Designing a minibinder against human cell adhesion molecule 3

A methionine stands out at this site on the Ig-like C2-type domain of human cell adhesion molecule 3. It sits on a strand and offers a flexible, nonpolar side chain, against which both helices of an 83-residue starting minibinder rest.

Target sequence: PTAMIRPDPPHPREGQKLLLHCEGRGNPVPQQYLWEKEGSVPPLKMTQESALIFPFLNKSDSGTYGCTATSNMGSYKAYYTLN

Starting binder sequence: NNSGTPRGRRRARRARQVRMLEETLQILYDAADRSQRYLNKYGHDPDADPEELARTKEVVKAIEKFIDKTEKDLAEAKAKLAQ

This is the structural model for those sequences.
Amino acid sequence: PTAMIRPDPPHPREGQKLLLHCEGRGNPVPQQYLWEKEGSVPPLKMTQESALIFPFLNKSDSGTYGCTATSNMGSYKAYYTLN
Amino acid sequence: NNSGTPRGRRRARRARQVRMLEETLQILYDAADRSQRYLNKYGHDPDADPEELARTKEVVKAIEKFIDKTEKDLAEAKAKLAQ
């Protein structure tokens, strides 16, 4: 299966609300999502929702984000660089 | 051995589920370990970022819940495989 992180809006700008959707083409719906940022040792969030939400983008939010989605049938991982 | 029969397919499915749950636990244990190491190192450091500490404490709580659920699911899956 192919996995990706889809930004909404697709061209994020400082001050906007941003959702990063962790999407995968797989049969099982994931039961949980683990979000991480490169350069940060602890994970950012562990949730049952497929999106990571930035209510008000800040320039400090720049960086590369990863999501790991897991289910009883497997896992997938995707990355996205926010500039 | 009997992988092509209904009994064989059921056993293979159950074994696959056990392996996938074990993989999920490894992801969760790694995430919990990284989070706890961060809290041990910076949890009482007055120079540490308070937002990151608070976020990490919340992440640990979430990961522990998923670990508990996944351990229960794994025990059930192992019991089914042993039948």

All structures and outcomes here are computed predictions, and none comes from an assay.

The methionine is target M46, and at the start it meets binder L28 from helix 1 and A62, I63 and F66 from helix 2. Binder R34 and Y38 engage the target loop running from S40 to P43, while binder M20 lies against another loop, at target M73 and G74. Each candidate is made from the best design so far and compared with it, and every substitution is in the binder.

1. Compared with the starting design, the binder carrying N2H shows essentially no change in predicted affinity. Position 2 lies in a loop near the binder's N terminus, where neither asparagine nor histidine keeps a lasting contact with the target. The substitution is not kept.

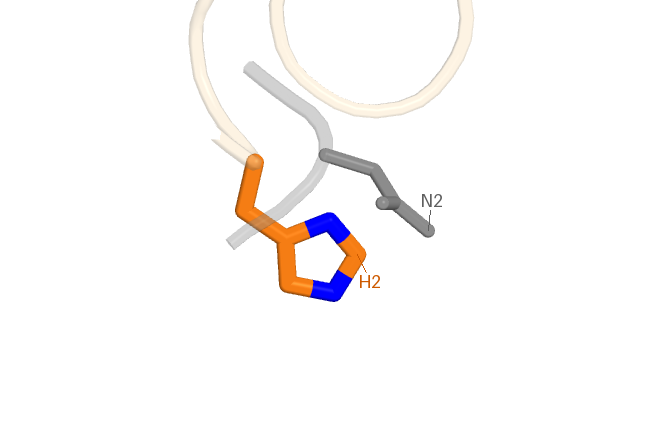
Close-up of N2H, with the old side chain gray and the new one orange; target residues, blue in the close-ups, are too distant to be drawn here. Here and below, any dashes link polar atoms that lie close in one sampled model; the text goes by what most predictions agree on, which may be fewer bonds.

2. Swapped into the starting design, R55W severely impairs predicted binding. The arginine, on helix 2, rests against target L44, whereas the tryptophan candidate cannot be placed on the target with confidence. A rigid, bulky ring may not fit where a slender, flexible chain does, but there is no reliable structure to check this against. R55 stays.

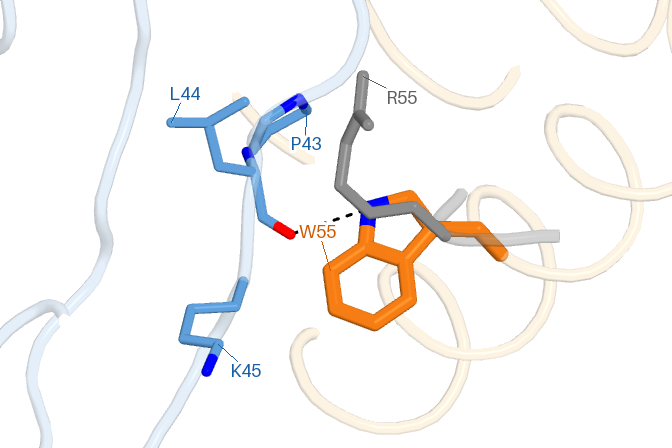
R55W, shown with target P43, L44 and K45.

3. For the R55V candidate, the predicted strength of binding shrinks. Valine only grazes target L44, and elsewhere binder A31 loses target L34 and binder F66 loses target Q48. A short, branched, nonpolar side chain seems a poor replacement for arginine, and the distant losses suggest a shift in how the binder sits. The starting design remains the best so far.

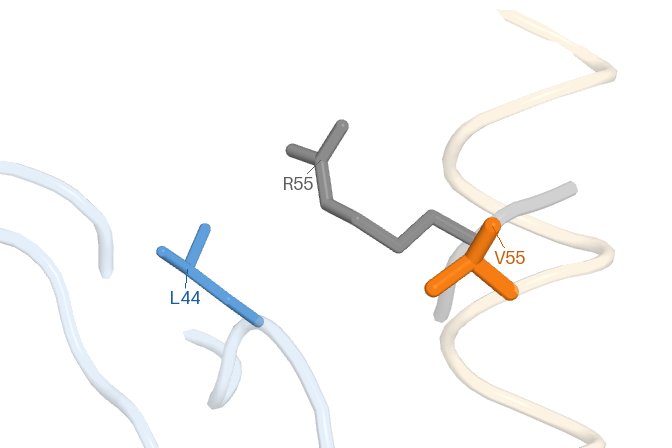
R55V, shown with target L44.

4. The next candidate carries A31S, and the computed verdict is a much impaired binder. Alanine on helix 1 sits against target L34, while serine makes only glancing contact with L34 and P43. Binder A62 also loses target M46, and binder F66 loses target Q48. A hydroxyl is costly to bury without a hydrogen-bond partner, which may be why it suits this nonpolar patch so poorly. Alanine is retained.

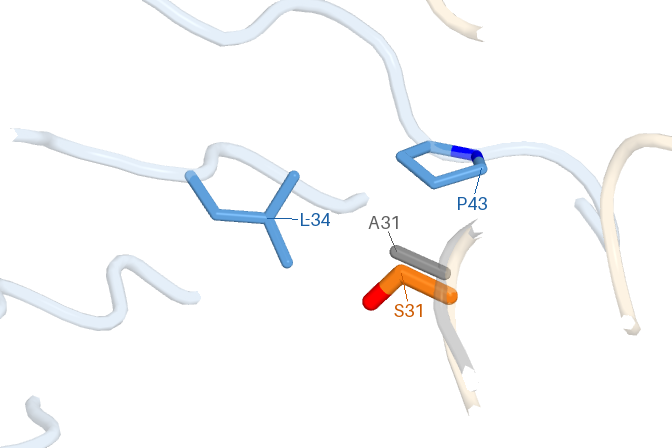
A31S, shown with target L34 and P43.

5. For I63L, the predicted effect on binding is favorable. Both isoleucine and leucine at this helix 2 position lie against target M46, so the contacts alone do not explain the gain. Leucine branches farther from the backbone and generally suits a helix better, and it may also fit the methionine more closely. I63L is carried forward into the best design so far.

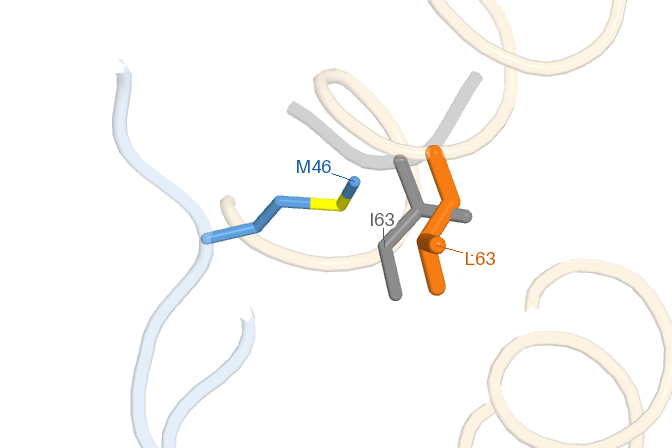
I63L, shown with target M46.

6. A31L is predicted to be a major setback. Alanine's contact is with target L34, but with leucine no dependable bound arrangement emerges. Leucine is nonpolar too, so size is the likely problem. Taken with the serine result, this suggests that position 31 needs to be both small and nonpolar. The substitution is dropped.

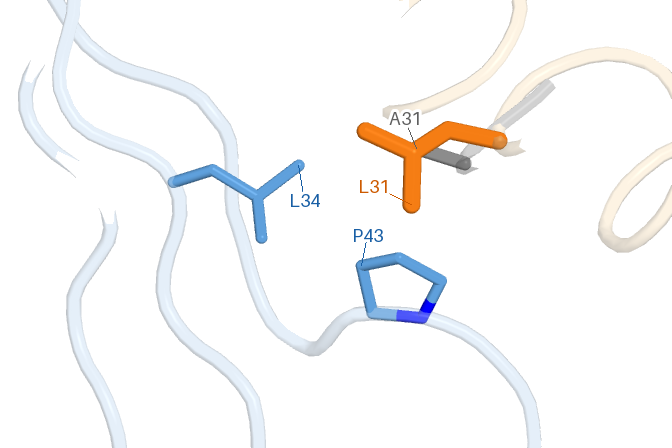
A31L, shown with target L34 and P43.

7. Compared with the best design so far, the binder carrying F66N shows about the same predicted affinity. Phenylalanine on helix 2 touches target Q32, M46 and Q48, and asparagine keeps Q32 and M46. On helix 1, Q17 replaces M20 against target M73, T24 gains hydrogen bonds to the backbone and side chain of target S75, and A31 loses target L34. The gains and losses may cancel, and the aromatic ring appears dispensable. F66N is not adopted.

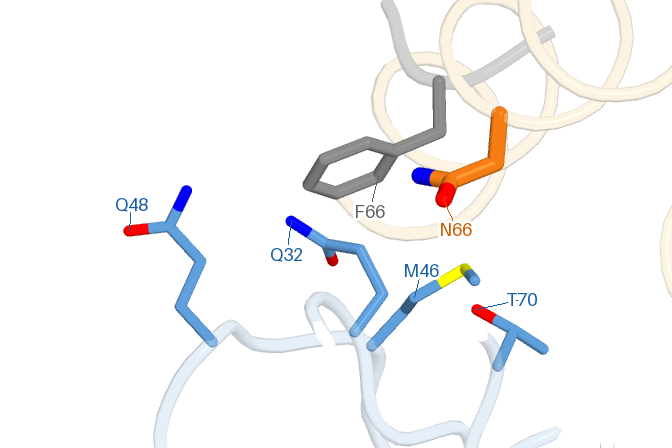
F66N, shown with target Q32, M46, Q48 and T70.

8. Introduced into the best design so far, F66E boosts predicted binding. Glutamate gives up the phenylalanine's contact with target Q48, stays against Q32 and M46, and adds a hydrogen bond to T70. Binder Q17 and L21 now meet target M73 in place of binder M20, binder T24 bonds to the backbone of target S75, and binder A31 loses target L34. Asparagine brings several of the same shifts without a gain, so the benefit may come from a longer, charged side chain that reaches the threonine hydroxyl. The best design so far is now I63L+F66E.

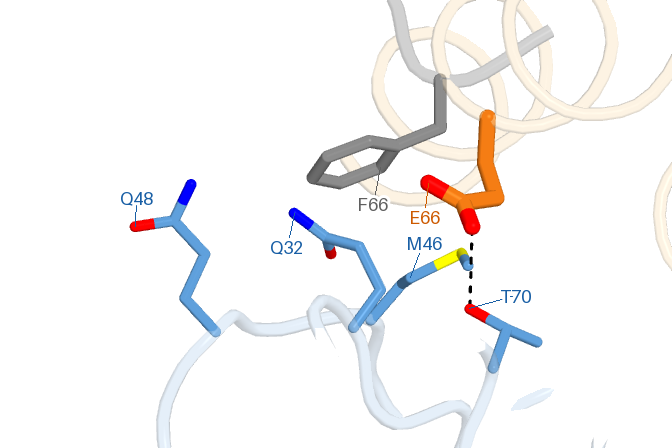
F66E, shown with target Q32, M46, Q48 and T70.

9. With Y38I, the expected strength of binding falls sharply. Tyrosine on helix 1 lies against target P42. Isoleucine touches both V41 and P42, and binder L63 gains target L34, so the contacts do not account for the fall. Aromatic rings often stack well on proline, and a branched aliphatic group may be unable to reproduce that interaction. Y38 stays.

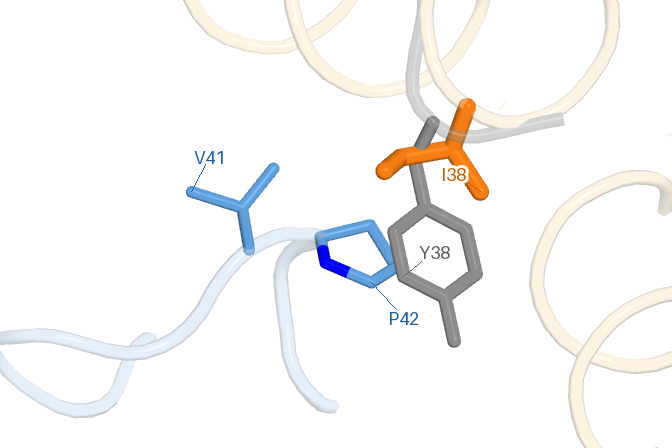
Y38I, shown with target V41 and P42.

10. On R55N, the computed verdict is an equivalent binder. In the best design so far, the arginine both leans on target L44 and hydrogen-bonds to its backbone. Asparagine keeps the bond without the packing. This suggests that a polar group able to reach the backbone is enough, something valine lacks and tryptophan may be too bulky to position. The substitution is not carried forward.

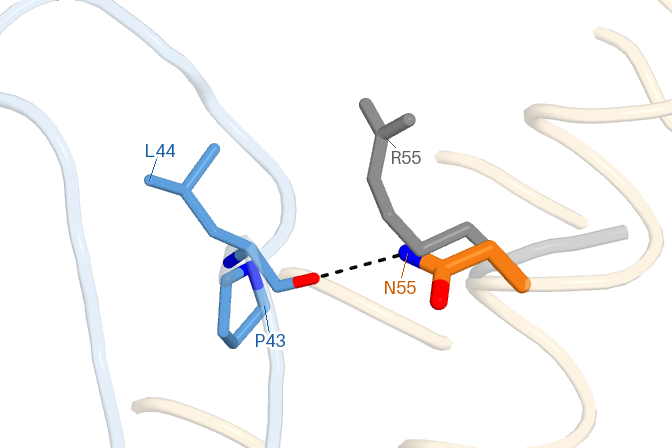
R55N, shown with target P43 and L44.

11. The predicted effect of R34M on binding is strongly unfavorable. From helix 1, arginine forms a salt bridge with target E36, hydrogen-bonds to the backbone of target V41 and rests against that valine. Methionine merely brushes V41. It is long and flexible but has neither the charge nor the hydrogen-bond donors, so the loss probably reflects the missing polar interactions. R34 is retained.

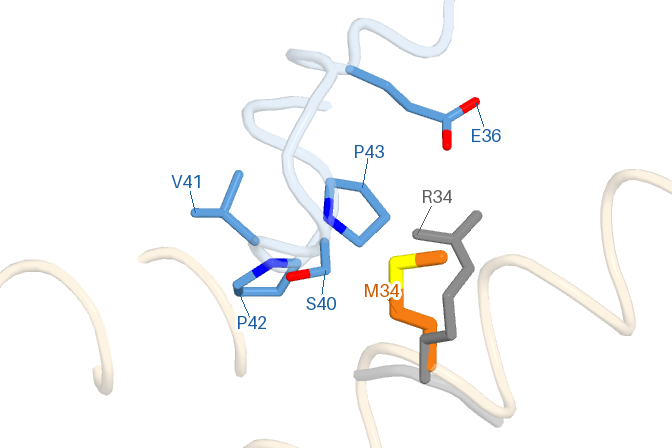
R34M, shown with target E36, S40, V41, P42 and P43.

12. Q17R is predicted to be an improvement. At this helix 1 position, glutamine and arginine both hydrogen-bond to the backbone of target N72 and lie against target M73. The unchanged contacts leave the gain unexplained, although arginine's greater reach might allow a better geometry. The substitution is kept, making Q17R+I63L+F66E the best design so far.

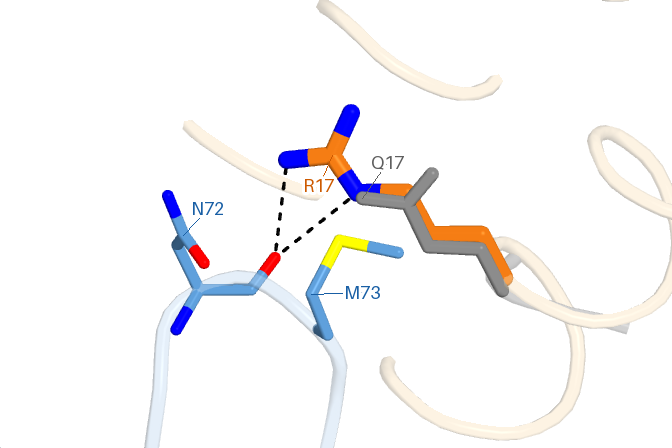
Q17R, shown with target N72 and M73.

13. Relative to the best design so far, the binder carrying L21M shows a loss of predicted affinity. Leucine on helix 1 contacts target M73, whereas methionine contacts N72. Binder M20 returns to target M73 and G74, binder R17 loses its bond to target N72, and binder T24 trades its bonds to target S75 for one to the backbone of S71. Leucine appears to hold the helix in a position that serves its neighbors well, and it stays.

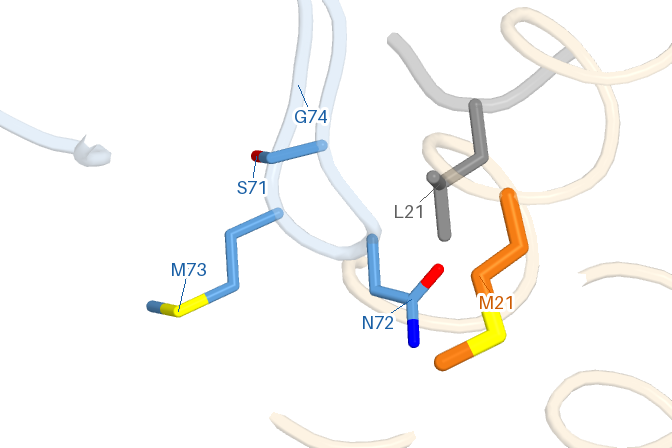
L21M, shown with target S71, N72, M73 and G74.

14. Placed in the best design so far, I27Q greatly weakens predicted binding. Isoleucine on helix 1 nestles against T68 and K77 on the target's strands, and with glutamine the binder's placement becomes uncertain. Threonine and lysine are polar, but their methyl and methylene groups offer a nonpolar surface that isoleucine probably covers better than an amide can. I27 is retained.

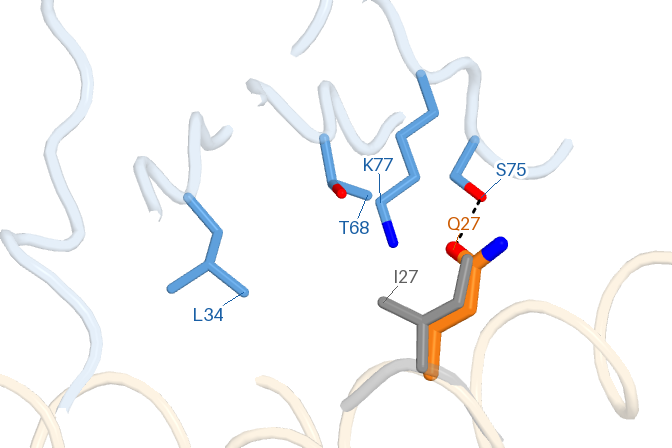
I27Q, shown with target L34, T68, S75 and K77.

15. For the E23N candidate, the modelled strength of binding drops steeply. Neither residue at this helix 1 position has a persistent contact with the target, so the contacts offer no explanation. Asparagine is a poorer helix former than glutamate, and the substitution also removes a charge; either might matter. E23 stays.

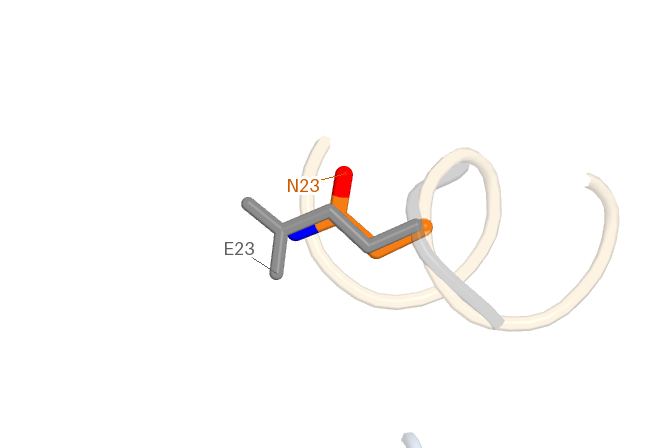
E23N, with no target residue near enough to be drawn.

16. For E66H, the computed verdict is a severely impaired binder. Like glutamate, histidine touches target Q32 and M46 and hydrogen-bonds to T70. The differences lie elsewhere: binder R17 loses target M73, binder T24 loses its bond to the backbone of target S75, and binder K69 loses its bond to target Q31, while binder M20 gains target G74. A bond to T70 is thus not sufficient, and glutamate's charge or shape may help seat the whole binder. E66 is retained.

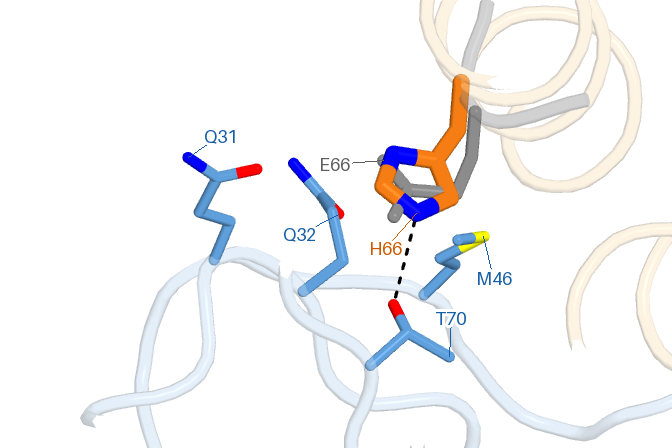
E66H, shown with target Q31, Q32, M46 and T70.

17. The predicted effect of R55Q on binding is neutral. Glutamine preserves the arginine's hydrogen bond to the backbone of target L44 but not its packing there, and binder T56 loses target P42. As with asparagine, the backbone bond seems to matter more than the positive charge. The best design so far keeps R55.

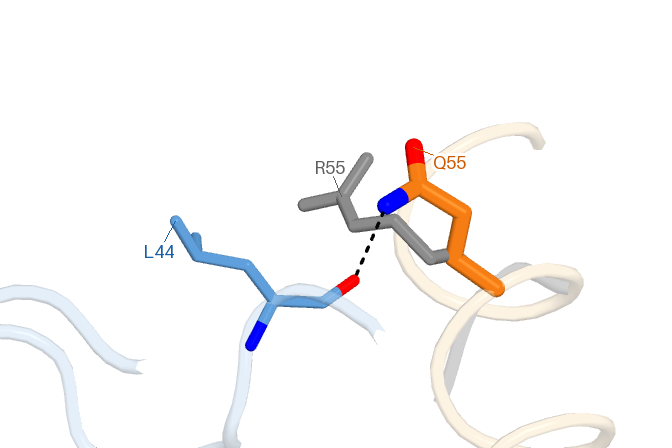
R55Q, shown with target L44.

18. A62I is expected to be a setback. Alanine and isoleucine both meet target M46 from helix 2, so the contacts do not reveal the cause. The larger, branched side chain may crowd the methionine or sit less comfortably in the helix. The substitution is dropped.

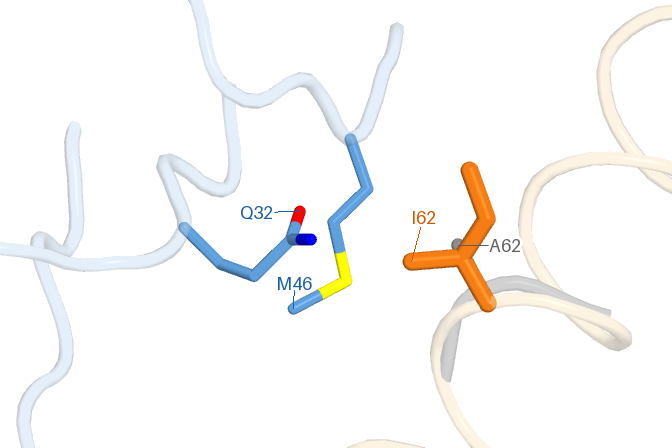
A62I, shown with target Q32 and M46.

The best design overall carries Q17R+I63L+F66E. It is predicted to bind far better than the starting design, and its interface is modelled with confidence.

Final binder sequence: NNSGTPRGRRRARRARRVRMLEETLQILYDAADRSQRYLNKYGHDPDADPEELARTKEVVKALEKEIDKTEKDLAEAKAKLAQ

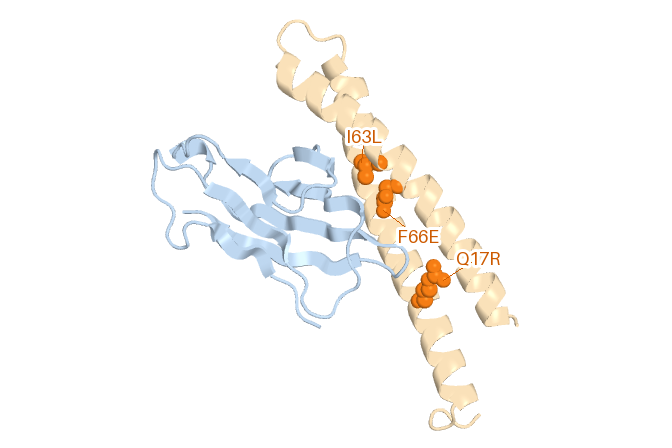
The whole final complex, with the target pale blue, the binder pale orange and the side chains that differ from the start as orange spheres.

On binder helix 1, the predictions favor arginine at 17 and leucine at 21 against the target's N72 and M73, and a nonpolar isoleucine at 27 across target T68 and K77. Between them, binder T24 hydrogen-bonds to target S75, though no candidate tests it directly. Farther along, they favor arginine at 34 to pair with target E36 and the V41 backbone, and an aromatic tyrosine at 38 against target P42.

On binder helix 2, the predictions favor a small alanine at 62 and leucine at 63 around target M46, with glutamate at 66 lying along that methionine and reaching target T70. Position 55 appears to need a side chain that can hydrogen-bond to the backbone of target L44, and arginine, asparagine and glutamine serve about equally.

The binder substitutions that the predictions disfavor are added bulk at 31 or 62, a polar group at 27 or 31, tryptophan or valine at 55, methionine at 21 or 34, isoleucine at 38 and histidine at 66. They also favor keeping glutamate over asparagine at 23, even though that position makes no lasting contact with the target.